# Nanobody variants against bacterial L-rhamnose mutarotase

The target is bacterial L-rhamnose mutarotase: MKRIGMVIGLRDEHEAEYRRLHAGEGVRDLLAQANIRNFTIYLTRFPDGQLYEFAHYEYVGADYEGDMARLAAHPRNIEWLKMCDPMQVPLPGSDGWTVMEEVYHND

Starting nanobody, numbered sequentially rather than by an antibody scheme: QWQLVESGGGLVQAGGSLRLSCTASGFISRNYIMGWYRQTAGNEREWVAFITSSGKIYYADSVEGRFTISRDNAKNTVYLQMNSLKPEDTAVYYCAALELGRNFLYVKVYWGQGTPVTVSS

Backbone model:
Amino acid sequence: MKRIGMVIGLRDEHEAEYRRLHAGEGVRDLLAQANIRNFTIYLTRFPDGQLYEFAHYEYVGADYEGDMARLAAHPRNIEWLKMCDPMQVPLPGSDGWTVMEEVYHND
Amino acid sequence: QWQLVESGGGLVQAGGSLRLSCTASGFISRNYIMGWYRQTAGNEREWVAFITSSGKIYYADSVEGRFTISRDNAKNTVYLQMNSLKPEDTAVYYCAALELGRNFLYVKVYWGQGTPVTVSS
Repeated sequence: MKRIGMVIGLRDEHEAEYRRLHAGEGVRDLLAQANIRNFTIYLTRFPDGQLYEFAHYEYVGADYEGDMARLAAHPRNIEWLKMCDPMQVPLPGSDGWTVMEEVYHND
Repeated sequence: QWQLVESGGGLVQAGGSLRLSCTASGFISRNYIMGWYRQTAGNEREWVAFITSSGKIYYADSVEGRFTISRDNAKNTVYLQMNSLKPEDTAVYYCAALELGRNFLYVKVYWGQGTPVTVSS
């Protein structure tokens, strides 16, 4: 099992639309097919005034690179990310989500 | 930023072979997937074969064992060798380059113009 934590900014003017899209079905089936489980996104505003998304998911497959490559190449996932990408603000130096270092885990 | 040029399509009889090529130019990301989709009229494009920047290769079930993808890094060219062709393989074949971020939740896709392949019975 792999645990992934990641962070990205969210544009204020897109918060309502972002929440609406993630309340629907989106690409939930594609994530499950990629052996992703417990994909959770938390949203909070930092003192600098920027909204941030903190996400966590678990990967339960045998070939992480292969599962992620097939997910990335899926036409529906490509279109989903095209919708979400303009709503998000990557951290300086990142192209998208920033993967965070895991420093603690308790089963 | 990526520019892709495909070639090698055409008309072939069932059981025959074709080799498609796709040459990439422009700025090339360090983290990418490059390969082939195909599309028949009235249907969505479907994934066929891909090679990652690390050299890992993936095939759709419908073509595994018949198609072989390969890469020539010196020429920035990806090849699709299509053997034992069937009428069902008739489609427009598109080269694609998927520029990836540090994780697979950032994808930017560049498409070629497409090269038609017709497999006659």

All structures and outcomes here were computed rather than measured, so real binding may differ.

## 1. Y58F

Y58F was predicted to improve binding. In CDR2, the tyrosine had rested on target G66 and hydrogen-bonded to its backbone. Phenylalanine gave up that bond but lay against target G66, A69 and R70, suggesting that broad nonpolar contact with this helix was worth more than the hydroxyl. This variant became the baseline.

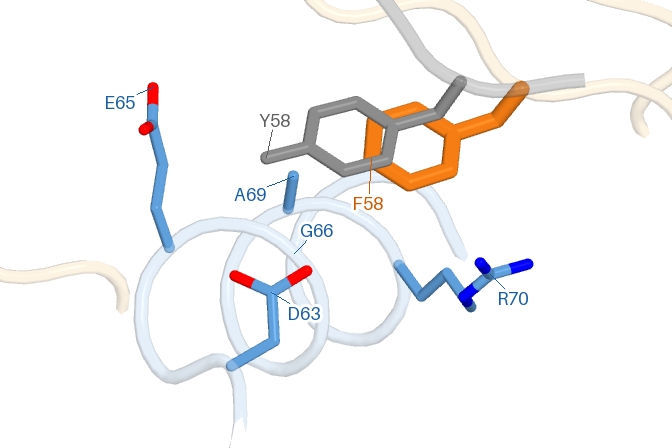
Y58F beside target G66, A69 and R70, with the old side chain gray, the new one orange and target residues blue. Dashes in these pictures mark polar contacts in a single prediction; only those that persist from model to model count as bonds in the text.

## 2. L100D and N103H

The L100D/N103H variant's modelled grip was looser than the baseline's, so neither CDR3 edit was kept. Position 100 lost a faint contact with target A72. N103 had bonded to the backbone of target W97 and leaned on V99, whereas histidine sat against target M6. Either edit could have been responsible.

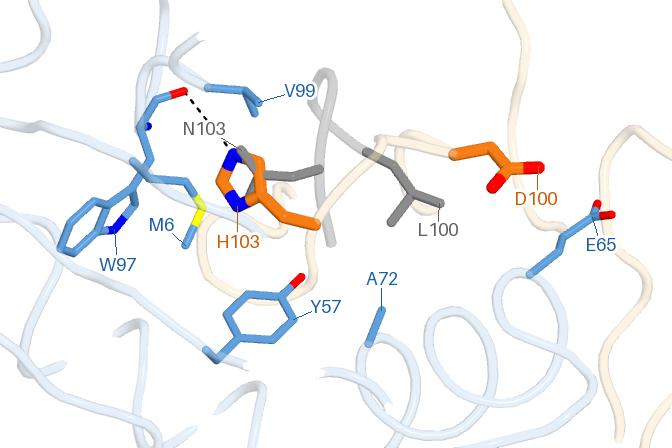
N103H and L100D with target M6, A72, W97 and V99.

## 3. I33L and L105P

With I33L and L105P, predicted affinity fell sharply, and the baseline stood. In CDR1, leucine met target A69 just as isoleucine had. In CDR3, proline kept target M6 but exchanged W97 for L81. Proline restricts the backbone and may have strained the loop, though it was not tested alone.

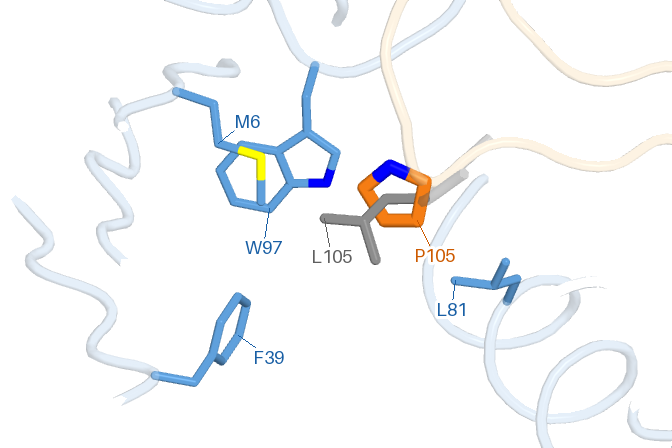
L105P among target M6, F39, L81 and W97.

## 4. L105I, V107Q and V109I

With L105I, V107Q and V109I, the computed association deteriorated, and all three were dropped. The nanobody shifted on the target, and position 105 left target M6 and W97 for L31, I36, F39 and Y57. Glutamine only grazed target A72 and L81, where valine had nestled, and position 109 lost target I78. A polar amide may suit that nonpolar patch poorly, but the shift obscured individual effects.

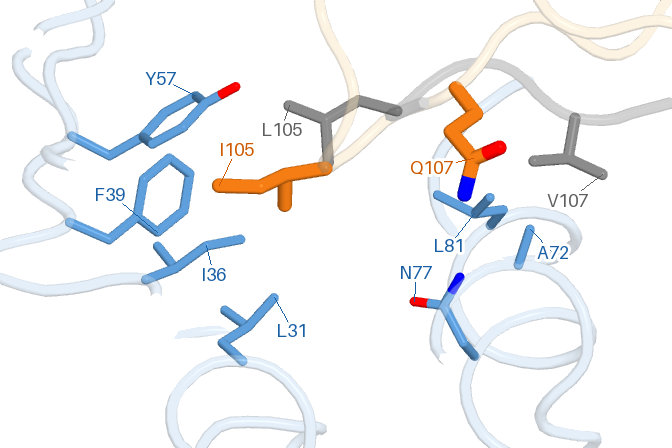
L105I and V107Q with target L31, I36, F39, Y57, A72 and L81.

## 5. R102Y

R102Y was essentially neutral in the prediction and was not adopted. The CDR3 arginine had hydrogen-bonded to the backbone of target G93, while tyrosine found no lasting partner. Binder N103 also lost its bond to target W97, but binder F104 gained target L31, I36 and Y57, perhaps compensating.

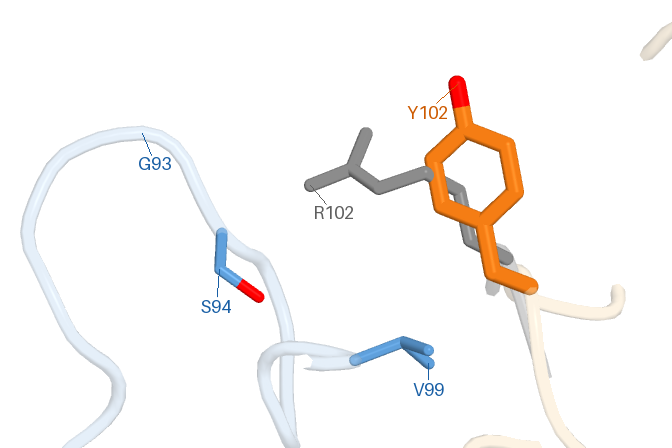
R102Y near target G93, S94 and V99.

## 6. I33L, R102G and Y106W

The I33L/R102G/Y106W variant's predicted binding paralleled the baseline, which stayed in place. Position 33 still met target A69, glycine lost the bond to target G93, and tryptophan merely brushed target L81, D85 and D95, where tyrosine had lain against D95. Again, the G93 bond looked dispensable.

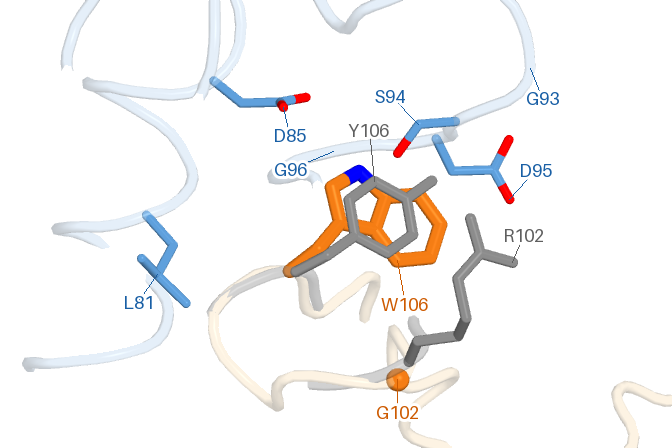
Y106W and R102G with target L81, D85, G93 and D95.

## 7. T52L and K56R

Together, T52L and K56R improved predicted binding. In CDR2, leucine settled onto target E65 and A69, which threonine had hardly reached. Lysine had formed a salt bridge with target D63, and arginine bridged both D63 and E65, as its broad guanidinium group allows. Fuller packing and better charge pairing may both have helped. Both edits joined Y58F in the baseline.

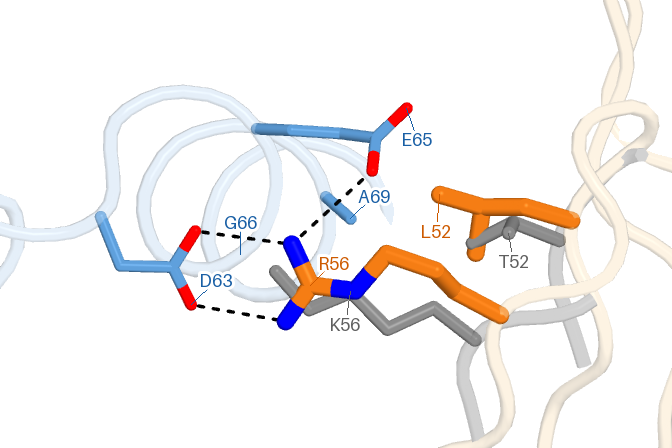
K56R and T52L facing target D63, E65 and A69.

## 8. N103V

The N103V variant's computed grip was about as tight as before, so asparagine stayed. Valine lost the bond to the backbone of target W97 and only skimmed target I4, M6, Y57, W97 and V99. That bond apparently contributed little overall.

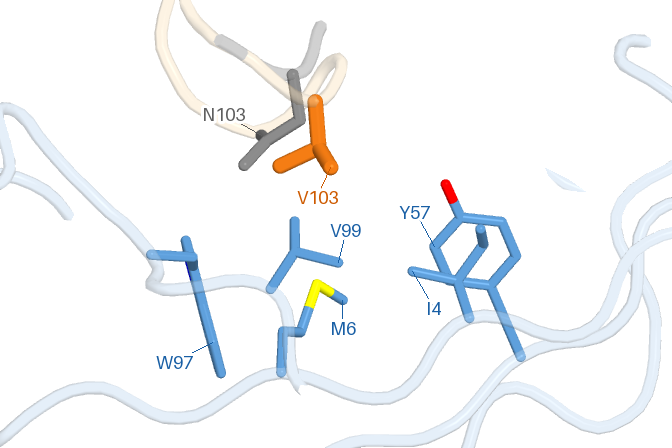
N103V with target I4, M6, Y57, W97 and V99.

## 9. S54D

When the binder carried S54D, its expected affinity fell, and the edit was rejected. The CDR2 serine had hydrogen-bonded to target E65, but aspartate made no stable contact. Binder L52 also lost its packing on that glutamate, and binder R56 its salt bridge to it. Repulsion between carboxylates probably disturbed the whole cluster.

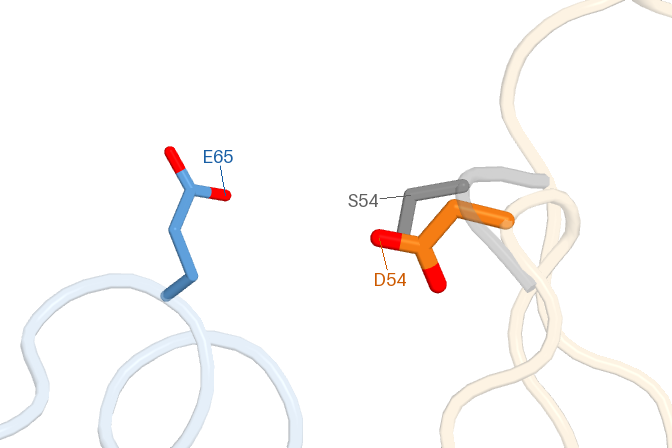
S54D beside target E65.

## 10. F50W

With F50W, the modelled association seemed to worsen, so phenylalanine remained. The larger CDR2 ring kept target A73 and added R70, but binder F58 lost its own contact with that arginine. Tryptophan may have crowded a useful neighbor.

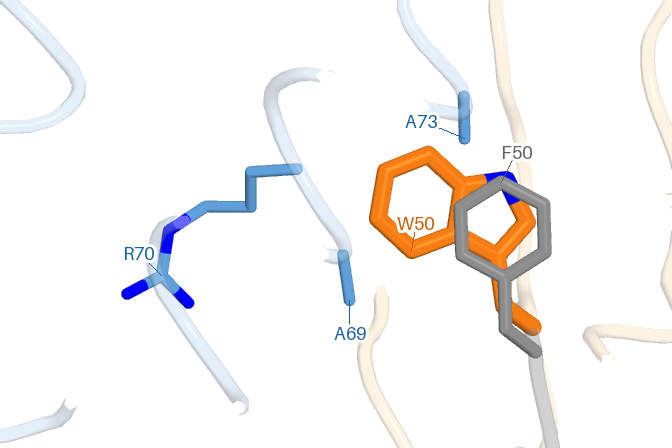
F50W against target A69, R70 and A73.

## 11. R56N

R56N was predicted to be unfavorable and was discarded. The salt bridges to target D63 and E65 gave way to a hydrogen bond with E65. A short, neutral amide seemed a poor substitute for a long, positive side chain at this acidic patch.

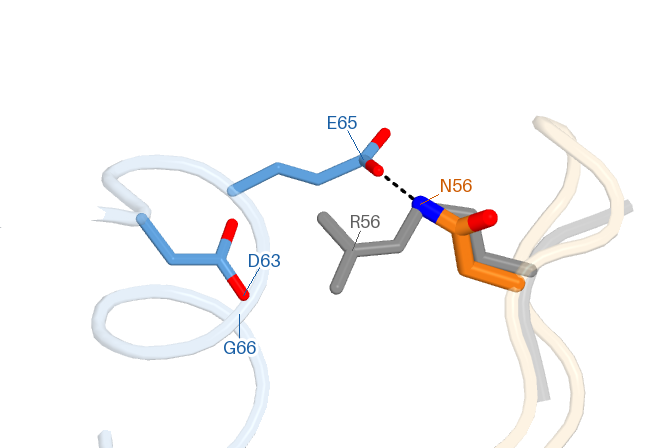
R56N near target D63, E65 and G66.

## 12. F58Q and L98I

In predicted binding, the F58Q/L98I variant fell far below the baseline and was set aside. Glutamine replaced ring packing on target G66 and R70 with hydrogen bonds to D63 and R70, while the CDR3 isoleucine scarcely reached target A73. The nanobody moved, separating its framework Y37 from target A73 and P75, and its F50 from target A73. The new polar bonds apparently could not offset poorer seating on the helix.

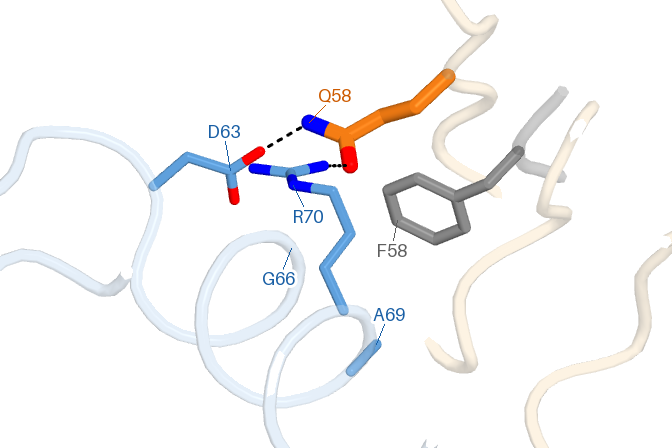
F58Q with target D63, G66, A69 and R70.

## 13. N103D, F104Y and V109A

N103D, F104Y and V109A together improved computed binding, and all three entered the baseline. Aspartate lost the bond to target W97 and made only glancing contacts. Tyrosine kept target M68 but not A69, and alanine still met target I78.

These local changes did not explain the gain. Elsewhere, binder W47, F58 and L98 picked up target A73, A69 and I78, respectively, so the combination may have let the nanobody sit more snugly.

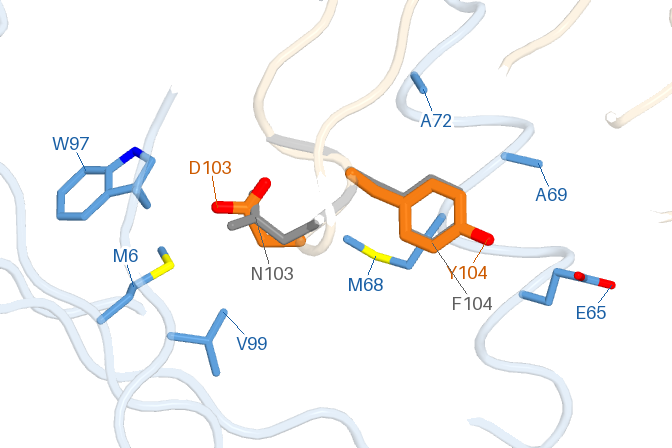
F104Y and N103D with target M6, M68, A69, W97 and V99.

## 14. I57L, Y104F and V107L

The I57L/Y104F/V107L variant's predicted grip was looser, leaving the baseline unchanged. Position 57 in CDR2 had no steady partner either way. Phenylalanine added target E65 and A69 to M68, while L107 left target A72 and L81 for D95. Vacating that nonpolar patch was a plausible cost, though losing the hydroxyl at 104 could also have mattered.

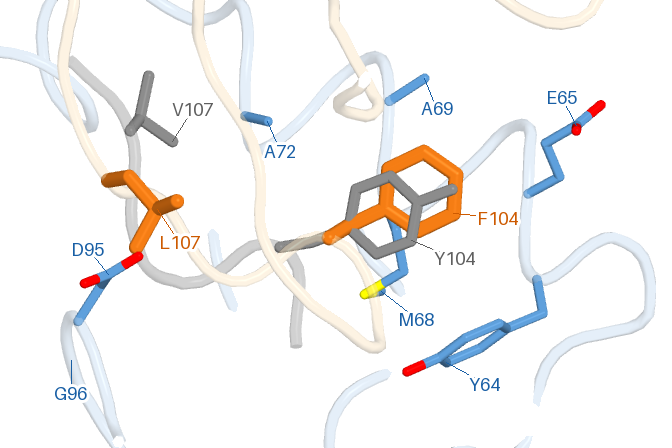
Y104F and V107L with target E65, M68, A69, A72 and D95.

## 15. I33M, D103I and V107W

With I33M, D103I and V107W, expected affinity dropped steeply, and none was retained. Methionine kept target A69, isoleucine engaged target M6 and V99, and tryptophan kept target A72 and L81. However, binder L98 lost target A73 and binder L105 lost target F39, hinting that the added bulk unsettled CDR3.

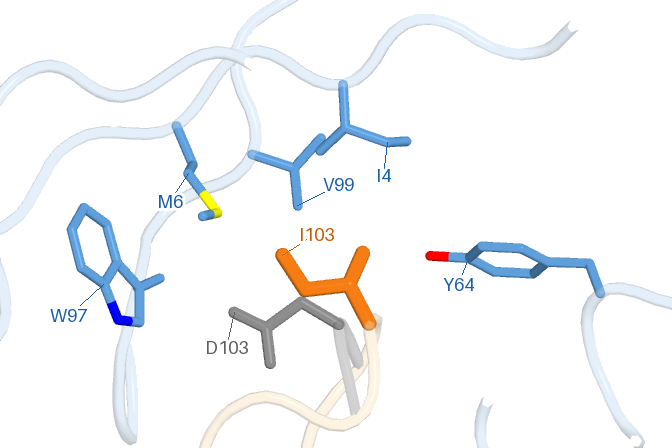
D103I among target I4, M6, Y64, W97 and V99.

## 16. F58V and V107D

With F58V and V107D, the modelled association deteriorated greatly, and the baseline held. Valine at 58 kept target R70 but lost G66 and A69. Aspartate at 107 lost target A72 and, despite a new bond from its backbone to target D85, placed its charge near that carboxylate. Reduced packing and repulsion may both have contributed.

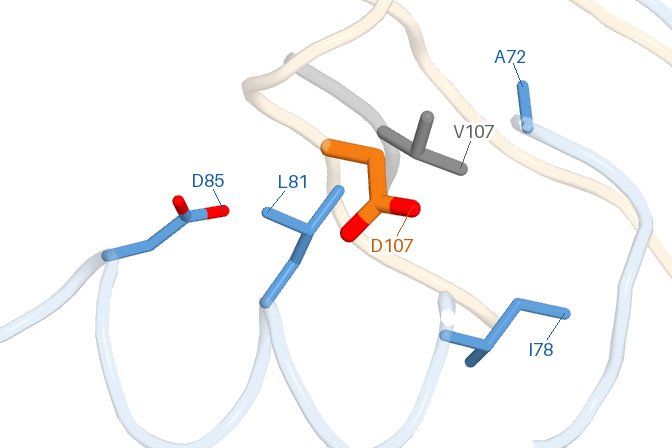
V107D near target A72, I78, L81 and D85.

## What this target wants from a binder

Variant 13 was best overall, with far better predicted binding than the start and a confidently modelled interface. It carried T52L, K56R, Y58F, N103D, F104Y and V109A.

Final sequence: QWQLVESGGGLVQAGGSLRLSCTASGFISRNYIMGWYRQTAGNEREWVAFILSSGRIFYADSVEGRFTISRDNAKNTVYLQMNSLKPEDTAVYYCAALELGRDYLYVKAYWGQGTPVTVSS

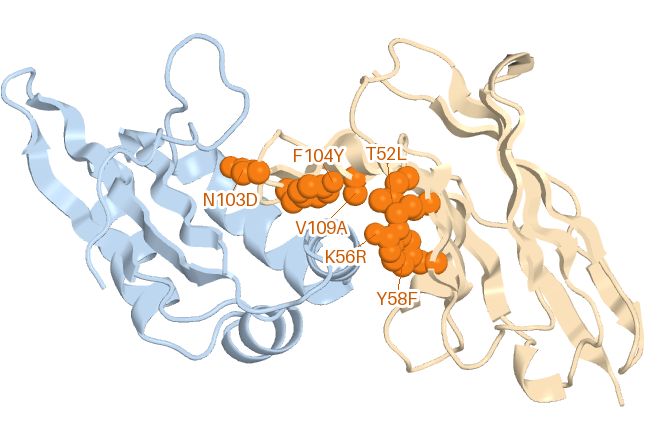
The final complex, with the target pale blue, the binder pale orange and side chains that differ from the start as orange spheres.

The predictions favored nonpolar coverage of the target helix from G66 to A73, supplied by binder I33, W47, F50, L52, F58, L98 and Y104, with Y37 bonding to its backbone. Phenylalanine beat tyrosine at 58 and tryptophan at 50. Opposite target D63 and E65, they favored a positive arginine at 56 and a small hydrogen-bond donor at 54, and disfavored neutralizing the former or making the latter acidic.

In CDR3, the favored design had modest aliphatic side chains: L105 on target M6 and F39, V107 on target A72 and L81, and A109 on target I78. Binder positions 102 and 103 tolerated losing their hydrogen bonds. The predictions argued against proline or isoleucine at 105, polar or larger residues at 107, and removing the ring at 58, although those edits were only tested alongside others.